The starting design is a 123-residue nanobody directed at a START domain-containing protein from Telluribacter. Nothing here has been tested at the bench: structures and effects on binding alike come from computation.

Target sequence: MRSILLLIAFLILPVADDWEKEYTKNNIAVYTRNVDGSRFKSAKAETTYGSSWQNLQQMLFKPEIYSDLINNCESSEMVKAIDQDSFIAYLTFDSPWPFENRDVYIHFTSRMDNGNLVINLKEDESYDKKDEYVRIENLRGEWIINGSGGNTAASFTFFMNPGGSISPWMVNKKADVIVFNILLNIKNRL

Starting nanobody: QVQLQESGGGLVQAGGSLRLSCAASGQTDSIDAVGWFRQAPGKEREFVALIDFEDGSTYYADSVQGRFTISRDNAETTVYLQMNSLKPEDTAVYYCAAILERGDDYGSFEAYWGQGTQVTVSS

Co-folded model of the target and the binder:
Amino acid sequence: MRSILLLIAFLILPVADDWEKEYTKNNIAVYTRNVDGSRFKSAKAETTYGSSWQNLQQMLFKPEIYSDLINNCESSEMVKAIDQDSFIAYLTFDSPWPFENRDVYIHFTSRMDNGNLVINLKEDESYDKKDEYVRIENLRGEWIINGSGGNTAASFTFFMNPGGSISPWMVNKKADVIVFNILLNIKNRL
Amino acid sequence: QVQLQESGGGLVQAGGSLRLSCAASGQTDSIDAVGWFRQAPGKEREFVALIDFEDGSTYYADSVQGRFTISRDNAETTVYLQMNSLKPEDTAVYYCAAILERGDDYGSFEAYWGQGTQVTVSS
């Protein structure tokens, strides 16, 4: 028998997922991974909600409540409703002394993709910077939402450069906490 | 509780070098990282360099990359900042900070700060 059996076994090895599992807490699984060309990590959190995917969608499409969902978010508002599937929100964030507060404009777009509701987040760079804030850079995120039987499976992936003089070490040590708290705060409101 | 003492500041000509030291004492076993920060008059305190105590990784602000080097004496809890090719823009009070991941830690750090050491770079 030949090296083909060894090659077949080698070829069927699972493709490594570069997400590193950090923990599962409150039925929320949290992961991080490195991003090529960045000193900042990406984070992902996944859970199930005992509510319909439509209820989750309605919550996510009301940016005025994001200050209740995101720890340290001081204010959040819709600045432009583009259509039924897209809008722009403006968020501000408190930073601990001695760091400056942050802001960002986020363009949300959604679609149905193979039975999933997919919501993409991307910083909208077309808005002028404001003197009192450090603008968050290269923000992107993605919700993947699937519902069955009145329950919802949700996954949220997130990445940003916080801008300014904040150490990448400090940001990366808490990247997992950001996504965890978002999913937990949603769980407490659905 | 952690106490920090900076030393090595002073007056230097542009293009010169200085080496800062940060000696940590007290309950140093819980320190996760030590960083250097600086504050110029009328400006907010900004990040300069950091060393992770777990794996020895180092981090630098863009403004000092390639000119400054942070290092640690592993036998003691002393951290150094070697500052080369100094510019007048580097003039500031330099603080070291011992950073601890503490508490019921939804995004919290605890930091202990030294009293600072003045660095003045003349043109």
């Amino acid at each position: 028998m030949r090296s083909i059996l060894l090659l077949i076994a080698f070829l069927i090895l699972p493709v490594a997922d570069d997400w590193e599992k950090e923990y599962t807490k409150n039925n929320i699984a949290v992961y991080t991974r490195n991003v090529d060309g960045s000193r900042f990590k990406s984070a992902k959190a996944e859970t199930t909600y005992g509510s319909s995917w439509q209820n989750l969608q309605q919550m996510l499409f009301k940016p005025e409540i994001y200050s209740d969902l995101i720890n340290n978010c001081e204010s959040s508002e819709m600045v432009k409703a583009i259509d039924q599937d897209s809008f722009i929100a403006y968020l501000t964030f408190d930073s601990p002394w001695p760091f400056e507060n942050r802001d960002v404009y986020i363009h949300f777009t959604s679609r149905m993709d193979n039975g999933n509701l997919v919501i993409n987040l991307k910083e909208d760079e077309s808005y002028d910077k404001k003197d009192e804030y450090v603008r968050i850079e290269n923000l992107r995120g993605e919700w993947i939402i699937n519902g069955s039987g009145g329950n919802t499976a949700a996954s949220f992936t997130f990445f940003m450069n916080p801008g300014g003089s904040i150490s990448p070490w400090m940001v990366n040590k808490k990247a997992d906490v950001i996504v965890f708290n978002i999913l937990l705060n949603i769980k407490n409101r659905l | 509780q952690v106490q920090l003492q900076e030393s090595g500041g002073g007056l230097v000509q542009a293009g010169g070098s200085l080496r800062l030291s940060c000696a940590a004492s007290g309950q140093t076993d819980s320190i996760d990282a030590v960083g250097w920060f600086r504050q110029a008059p009328g400006k907010e305190r900004e990040f300069v360099a950091l060393i992770d105590f777990e794996d020895g990784s180092t981090y630098y602000a863009d403004s000092v990359q390639g000119r400054f080097t942070i290092s640690r004496d592993n036998a003691e809890t002393t951290v150094y900042l070697q500052m080369n090719s100094l510019k007048p823009e580097d003039t500031a009070v330099y603080y070291c900070a011992a950073i601890l991941e503490r508490g019921d830690d939804y995004g919290s750090f605890e930091a202990y700060w030294g009293q600072g050491t003045q660095v003045t770079v003349s043109s």

Residues are numbered sequentially along each chain, not by an antibody convention. All three CDRs gather around the target's helical Trp169, which meets the nanobody's Asp32, Ala33, Leu50, Asp52, Tyr59, Ile99 and Phe109. The nanobody's Glu101 forms a salt bridge with target Lys173. Its framework covers the target's loops, with Phe37 against target Phe99, Phe47 against target Ser167 and Pro168, and Asp62 paired with target Arg39. Each mutant is built on and compared with the baseline, the best design up to that point.

## Mutant 1

Changing glycine 107 to tyrosine in CDR3 has an essentially neutral predicted effect. The glycine only grazes target Lys174 and Val177. The new ring rests on target Asn72, but the nanobody's Glu101 stops packing against target Lys173. Added bulk brings no net gain, and the swap is dropped.

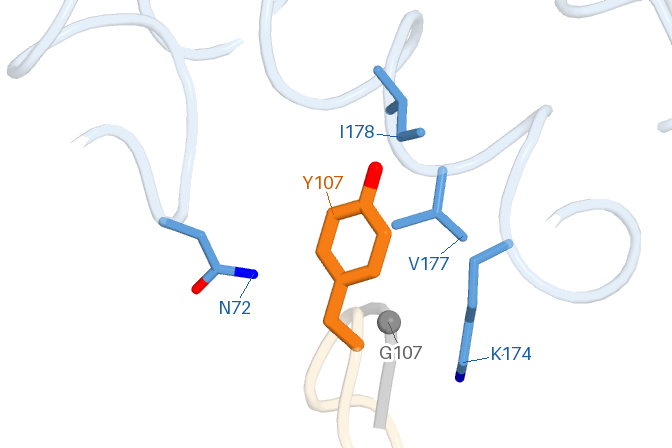
Glycine 107 to tyrosine near target Asn72, Lys174 and Val177, with the old side chain gray, the new one orange and target residues blue. Throughout, dashed lines are the polar contacts of just the one model drawn; the text goes by what most predictions agree on, which may be fewer bonds.

## Mutant 2

Changing glycine 107 to glutamate has a strongly positive predicted effect. Where glycine hardly reached the target, glutamate hydrogen-bonds to Asn71 and Asn181 and lies against Val177 and Ile178. The nanobody's Glu101 and Tyr106 also gain backbone hydrogen bonds to target Lys174. A carboxylate accepting bonds from two amides plausibly anchors CDR3. This mutant becomes the baseline.

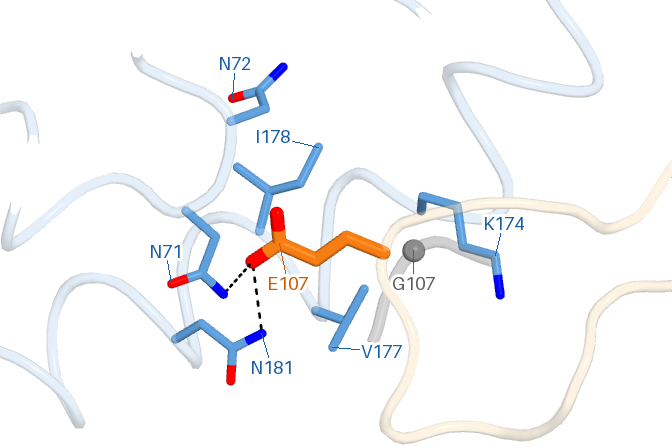
Glycine 107 to glutamate, with target Asn71, Val177, Ile178 and Asn181.

## Mutant 3

Leucine 50 to phenylalanine in CDR2 is combined with phenylalanine 109 to isoleucine in CDR3, and the predicted effect is strongly negative. Both original residues lean on target Trp169, and Phe109 also spans target Met170, Lys173 and Lys174. The mutant cannot be placed reliably, so its contacts are unknown and neither swap can be singled out. Both are discarded.

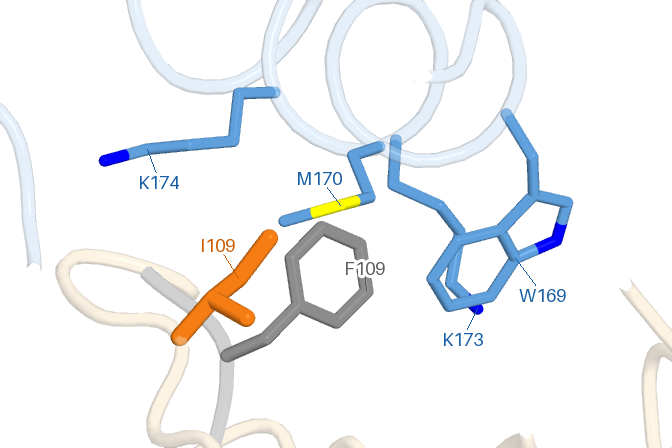
Phenylalanine 109 to isoleucine, with target Trp169, Met170, Lys173 and Lys174.

## Mutant 4

For glutamate 107 to asparagine, the predicted effect is negative. The shorter, uncharged side chain gives up the hydrogen bonds to target Asn71 and Asn181 and merely brushes target Pro96. The nanobody's Glu101 and Asp105 lose their salt bridges to target Lys173 and Lys25, respectively. Polarity alone seems insufficient, and glutamate stays.

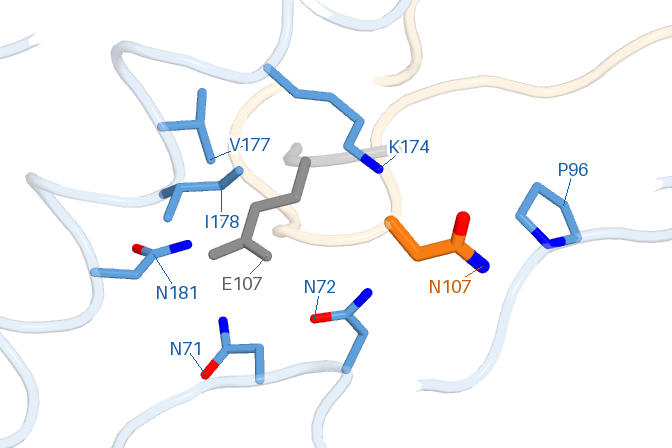
Glutamate 107 to asparagine, with target Asn71, Pro96 and Asn181.

## Mutant 5

Swapping glutamate 101 to tyrosine in CDR3 gives a negative predicted effect. The ring packs against target Trp169, Lys173 and Lys174 and hydrogen-bonds to the target's Met170 backbone. However, the salt bridge to Lys173 and the backbone bond to Lys174 disappear, and the nanobody's Glu107 loses some packing. An acid appears to suit these lysines better, so Glu101 is kept.

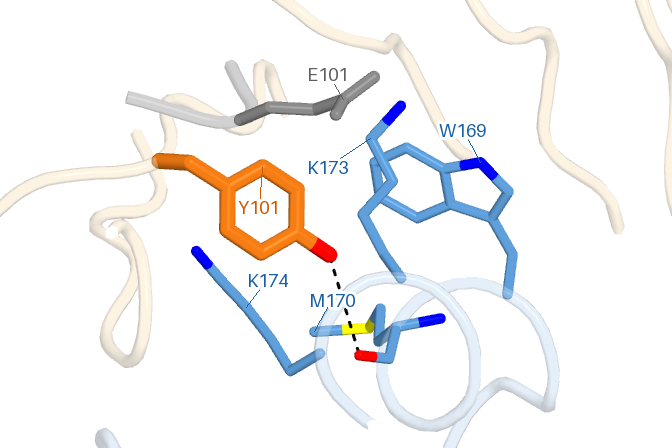
Glutamate 101 to tyrosine, with target Trp169, Met170, Lys173 and Lys174.

## Mutant 6

When glutamate 101 to tyrosine is paired with glutamate 107 to glycine, the predicted effect is negative. Tyr101 now packs only on target Lys173, without a salt bridge, and Gly107 cannot reach target Asn71 or Asn181. This agrees with the earlier single swaps, which favor glutamate at each position. The baseline stands.

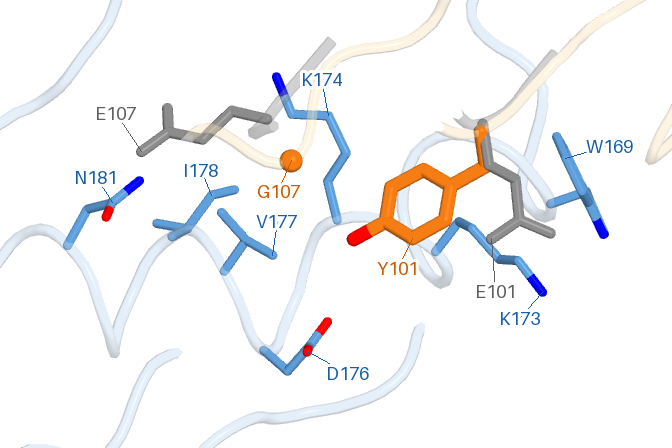
Glutamate 101 to tyrosine and glutamate 107 to glycine, with target Lys173, Lys174, Val177 and Asn181.

## Mutant 7

The predicted effect of leucine 50 to asparagine is positive. Leucine simply packs on target Trp169, whereas the similarly sized asparagine keeps that contact and adds a hydrogen bond to target Ser167. The nanobody's Phe47 also gains target Ile166, although its Glu44 loses a salt bridge to target Arg102. Giving the serine hydroxyl a partner is a likely source of the gain, and Asn50 joins the baseline.

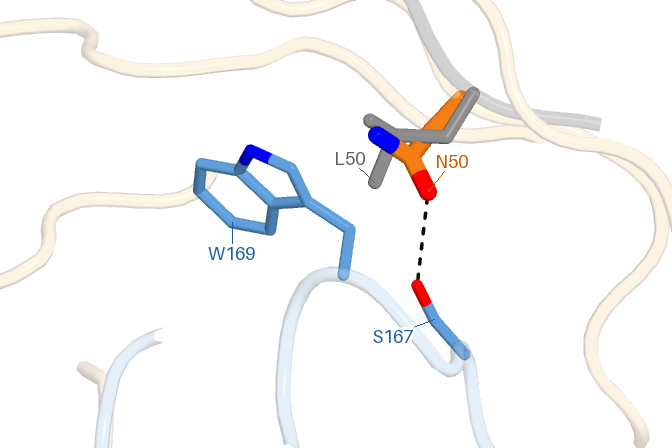
Leucine 50 to asparagine, with target Ser167 and Trp169.

## Mutant 8

Alanine 33 to glutamate in CDR1, together with asparagine 50 to serine, has a severely negative predicted effect. Both positions border target Trp169 in the baseline, but the mutant has no dependable binding geometry. Glutamate might crowd the indole, or serine might fall short of target Ser167; the pair cannot distinguish these possibilities. Neither swap is retained.

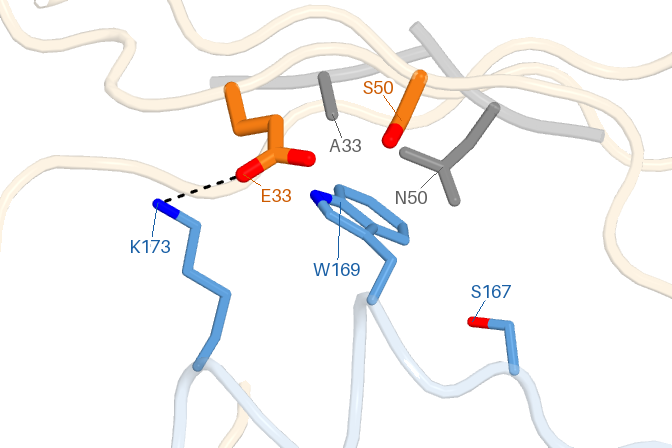
Alanine 33 to glutamate and asparagine 50 to serine, with target Ser167, Trp169 and Lys173.

## Mutant 9

With glutamate 107 to tryptophan and phenylalanine 109 to glutamine, the predicted effect is sharply negative. The pair removes both the carboxylate that binds target Asn71 and Asn181 and the ring that covers target Trp169 and Met170. The mutant's placement is too uncertain to reveal new contacts or apportion the loss, and the baseline is unchanged.

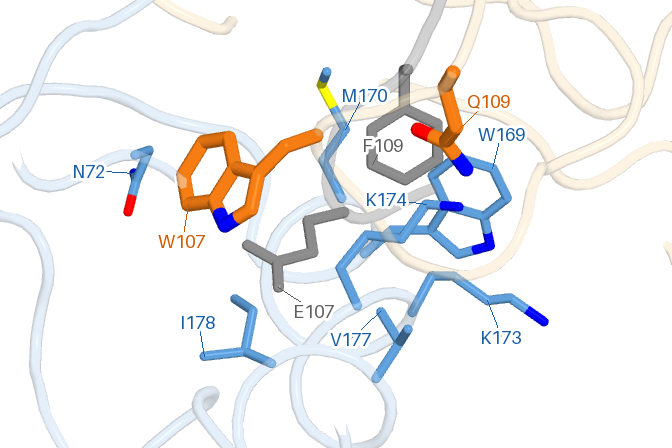
Glutamate 107 to tryptophan and phenylalanine 109 to glutamine, laid onto the baseline's pose, with target Trp169, Met170, Val177 and Ile178.

## Mutant 10

On its own, phenylalanine 109 to arginine has a strongly negative predicted effect. No trustworthy pose emerges. Phenylalanine lies across target Trp169, Met170, Lys173 and Lys174, so arginine would trade a nonpolar ring for a positive charge beside two lysines. Together with the isoleucine and glutamine double mutants, this suggests that the ring's shape and packing matter. Phe109 remains.

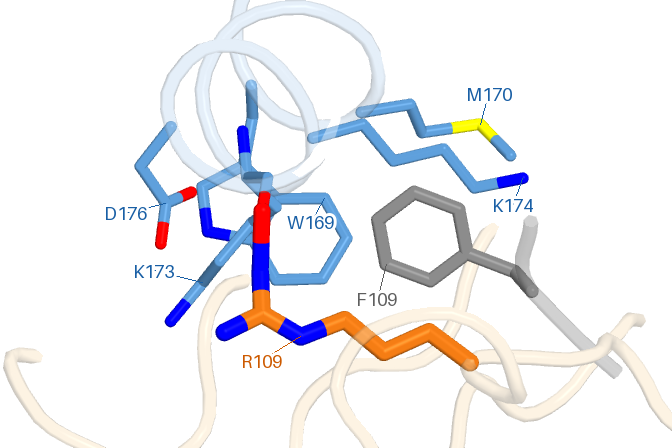
Phenylalanine 109 to arginine, with target Trp169, Met170, Lys173 and Lys174.

## Mutant 11

Tyrosine 59 to threonine in CDR2 and alanine 111 to phenylalanine in CDR3 together yield a positive predicted effect. The smaller Thr59 preserves the tyrosine's contact with target Trp169 and adds target Pro168. Ala111 had no consistent partner, while Phe111 reaches the target's hydrophobic Phe99 and Met170. Either change in packing could explain the gain, and both are carried into the new baseline.

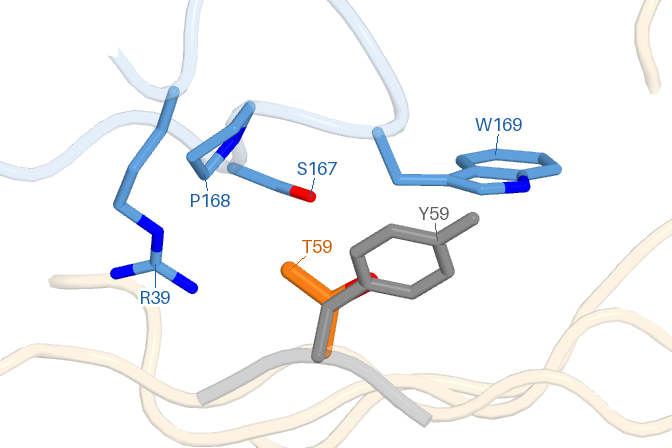
Tyrosine 59 to threonine, with target Pro168 and Trp169.

## Mutant 12

Shortening glutamate 107 to aspartate is predicted to be about neutral. Aspartate keeps the hydrogen bonds to target Asn71 and Asn181 and most of the packing. Since asparagine, of nearly the same size, lost those bonds in an earlier baseline, the carboxylate seems to matter more than length. With no clear gain, Glu107 stays.

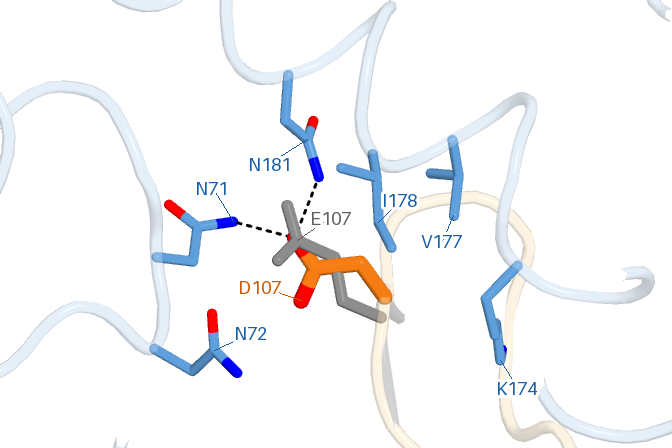
Glutamate 107 to aspartate, with target Asn71, Val177, Ile178 and Asn181.

## Mutant 13

Aspartate 52 to serine in CDR2 has little predicted effect either way. Serine still touches target Trp169 but loses aspartate's hydrogen bond to it and the salt bridge to target Lys173. The nanobody's Glu54 takes over that salt bridge, which may compensate. The swap is not adopted.

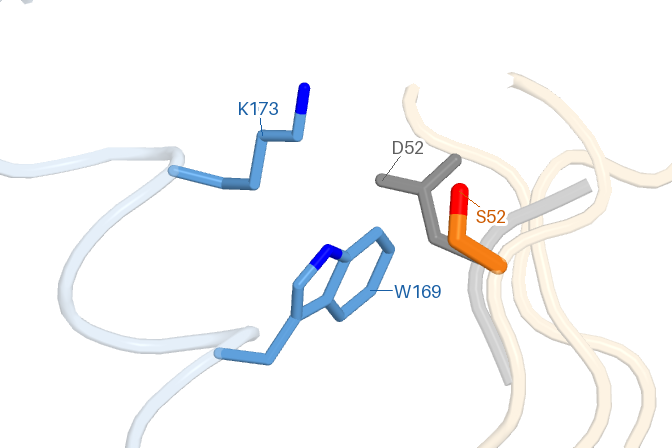
Aspartate 52 to serine, with target Trp169 and Lys173.

## Mutant 14

Returning asparagine 50 to leucine while changing isoleucine 99 to glutamate in CDR3 produces a strongly negative predicted effect. Both positions still touch target Trp169, but the hydrogen bond to target Ser167 is gone, as is the salt bridge from the nanobody's Asp52 to target Lys173. Leucine was already the less favored choice, and a charge against the indole may add to the cost. Both swaps are set aside.

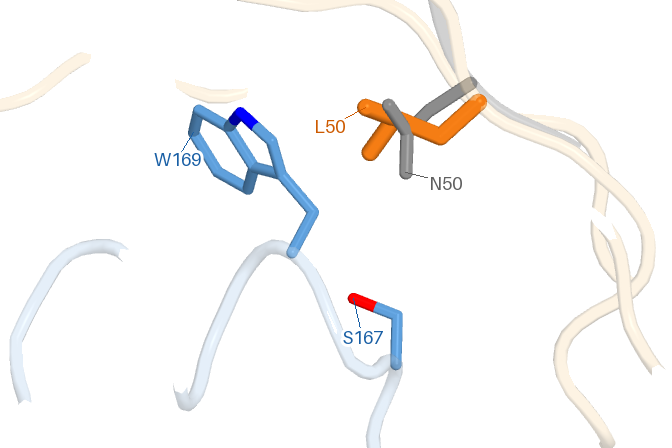
Asparagine 50 to leucine, with target Ser167 and Trp169.

## Mutant 15

Trimming isoleucine 99 to alanine has a large negative predicted effect. Alanine still meets target Trp169, but the nanobody's Asn50 loses its bond to target Ser167 and its Phe47 leaves target Ile166. Isoleucine's nonpolar bulk, which neither alanine nor glutamate matches, may hold this part of the interface in register. Ile99 is retained.

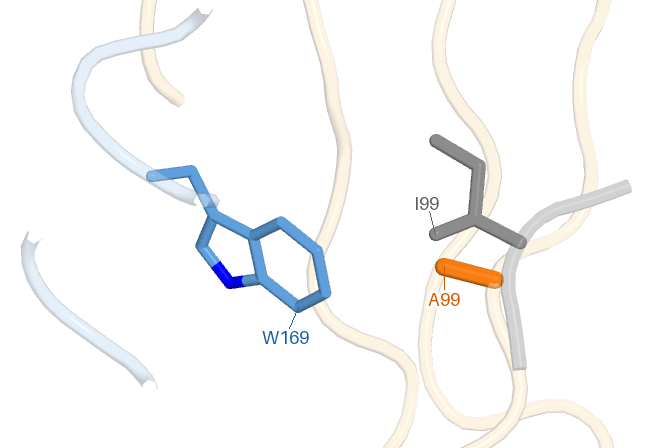
Isoleucine 99 to alanine, with target Trp169.

## Mutant 16

The predicted effect of glutamate 107 to serine is negative. Like the original glycine, serine only skims target Lys174 and Val177, forming no bonds to target Asn71 or Asn181. A small hydroxyl apparently cannot stand in for the carboxylate, and the baseline holds.

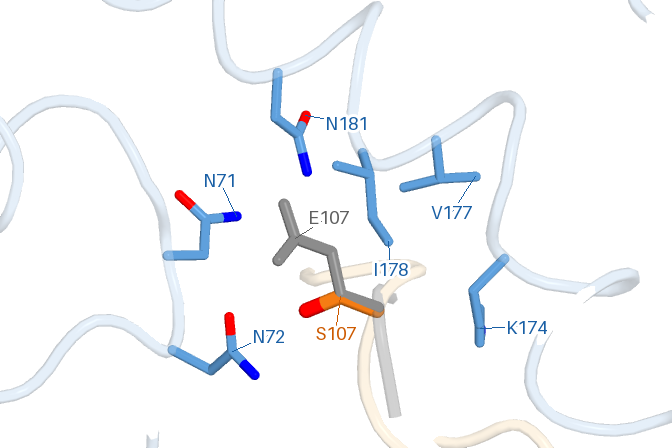
Glutamate 107 to serine, with target Asn71, Lys174, Val177 and Asn181.

## Mutant 17

Enlarging alanine 33 to tryptophan gives a strongly negative predicted effect. The new ring packs on target Trp169, as alanine did, but the nanobody's Thr59 loses that residue, its Asp52 loses the salt bridge to target Lys173, and its Glu101 loses the backbone bond to target Lys174. The site probably has little spare room, which would also fit the result with glutamate here. Ala33 is kept.

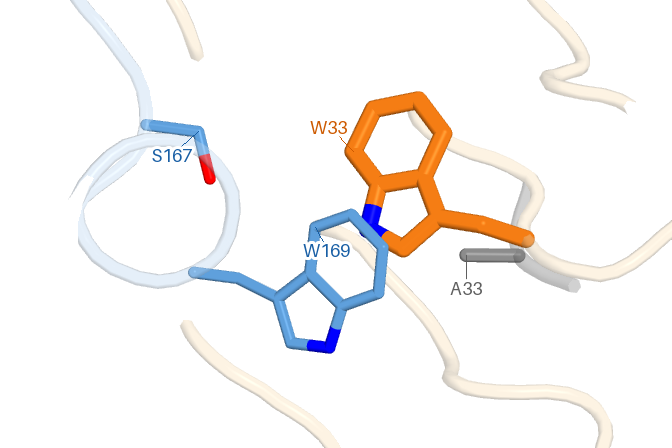
Alanine 33 to tryptophan, with target Ser167 and Trp169.

## The final design and the target's preferences

The best design is mutant 11, which carries leucine 50 to asparagine, tyrosine 59 to threonine, glycine 107 to glutamate and alanine 111 to phenylalanine. Its predicted effect relative to the start is strongly positive, and its interface is modelled with confidence.

Final nanobody: QVQLQESGGGLVQAGGSLRLSCAASGQTDSIDAVGWFRQAPGKEREFVANIDFEDGSTTYADSVQGRFTISRDNAETTVYLQMNSLKPEDTAVYYCAAILERGDDYESFEFYWGQGTQVTVSS

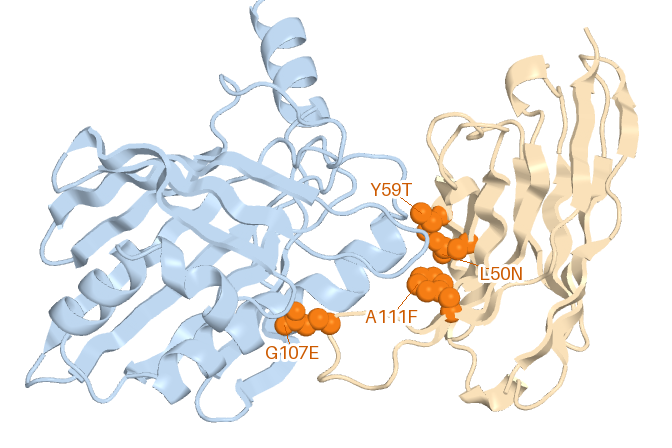
The whole final complex, with the target pale blue, the nanobody pale orange and the side chains that differ from the start as orange spheres.

The predictions favor a close-fitting enclosure for target Trp169, with a small residue at nanobody position 33, isoleucine at 99 and phenylalanine at 109. Beside it, asparagine at 50 supplies a hydrogen bond to target Ser167. Threonine at 59 and phenylalanine at 111 are favored as a pair, extending the packing onto the target's Pro168, Phe99 and Met170.

They also favor a carboxylate, glutamate or aspartate, at nanobody position 107 to engage target Asn71 and Asn181, and glutamate over tyrosine at 101, near target Lys173 and Lys174. Position 52 tolerates serine, perhaps because a neighboring acid can serve that lysine pair. The changes to avoid are bulk at 33, a smaller or charged residue at 99, loss of the ring at 109, and an uncharged side chain at 107.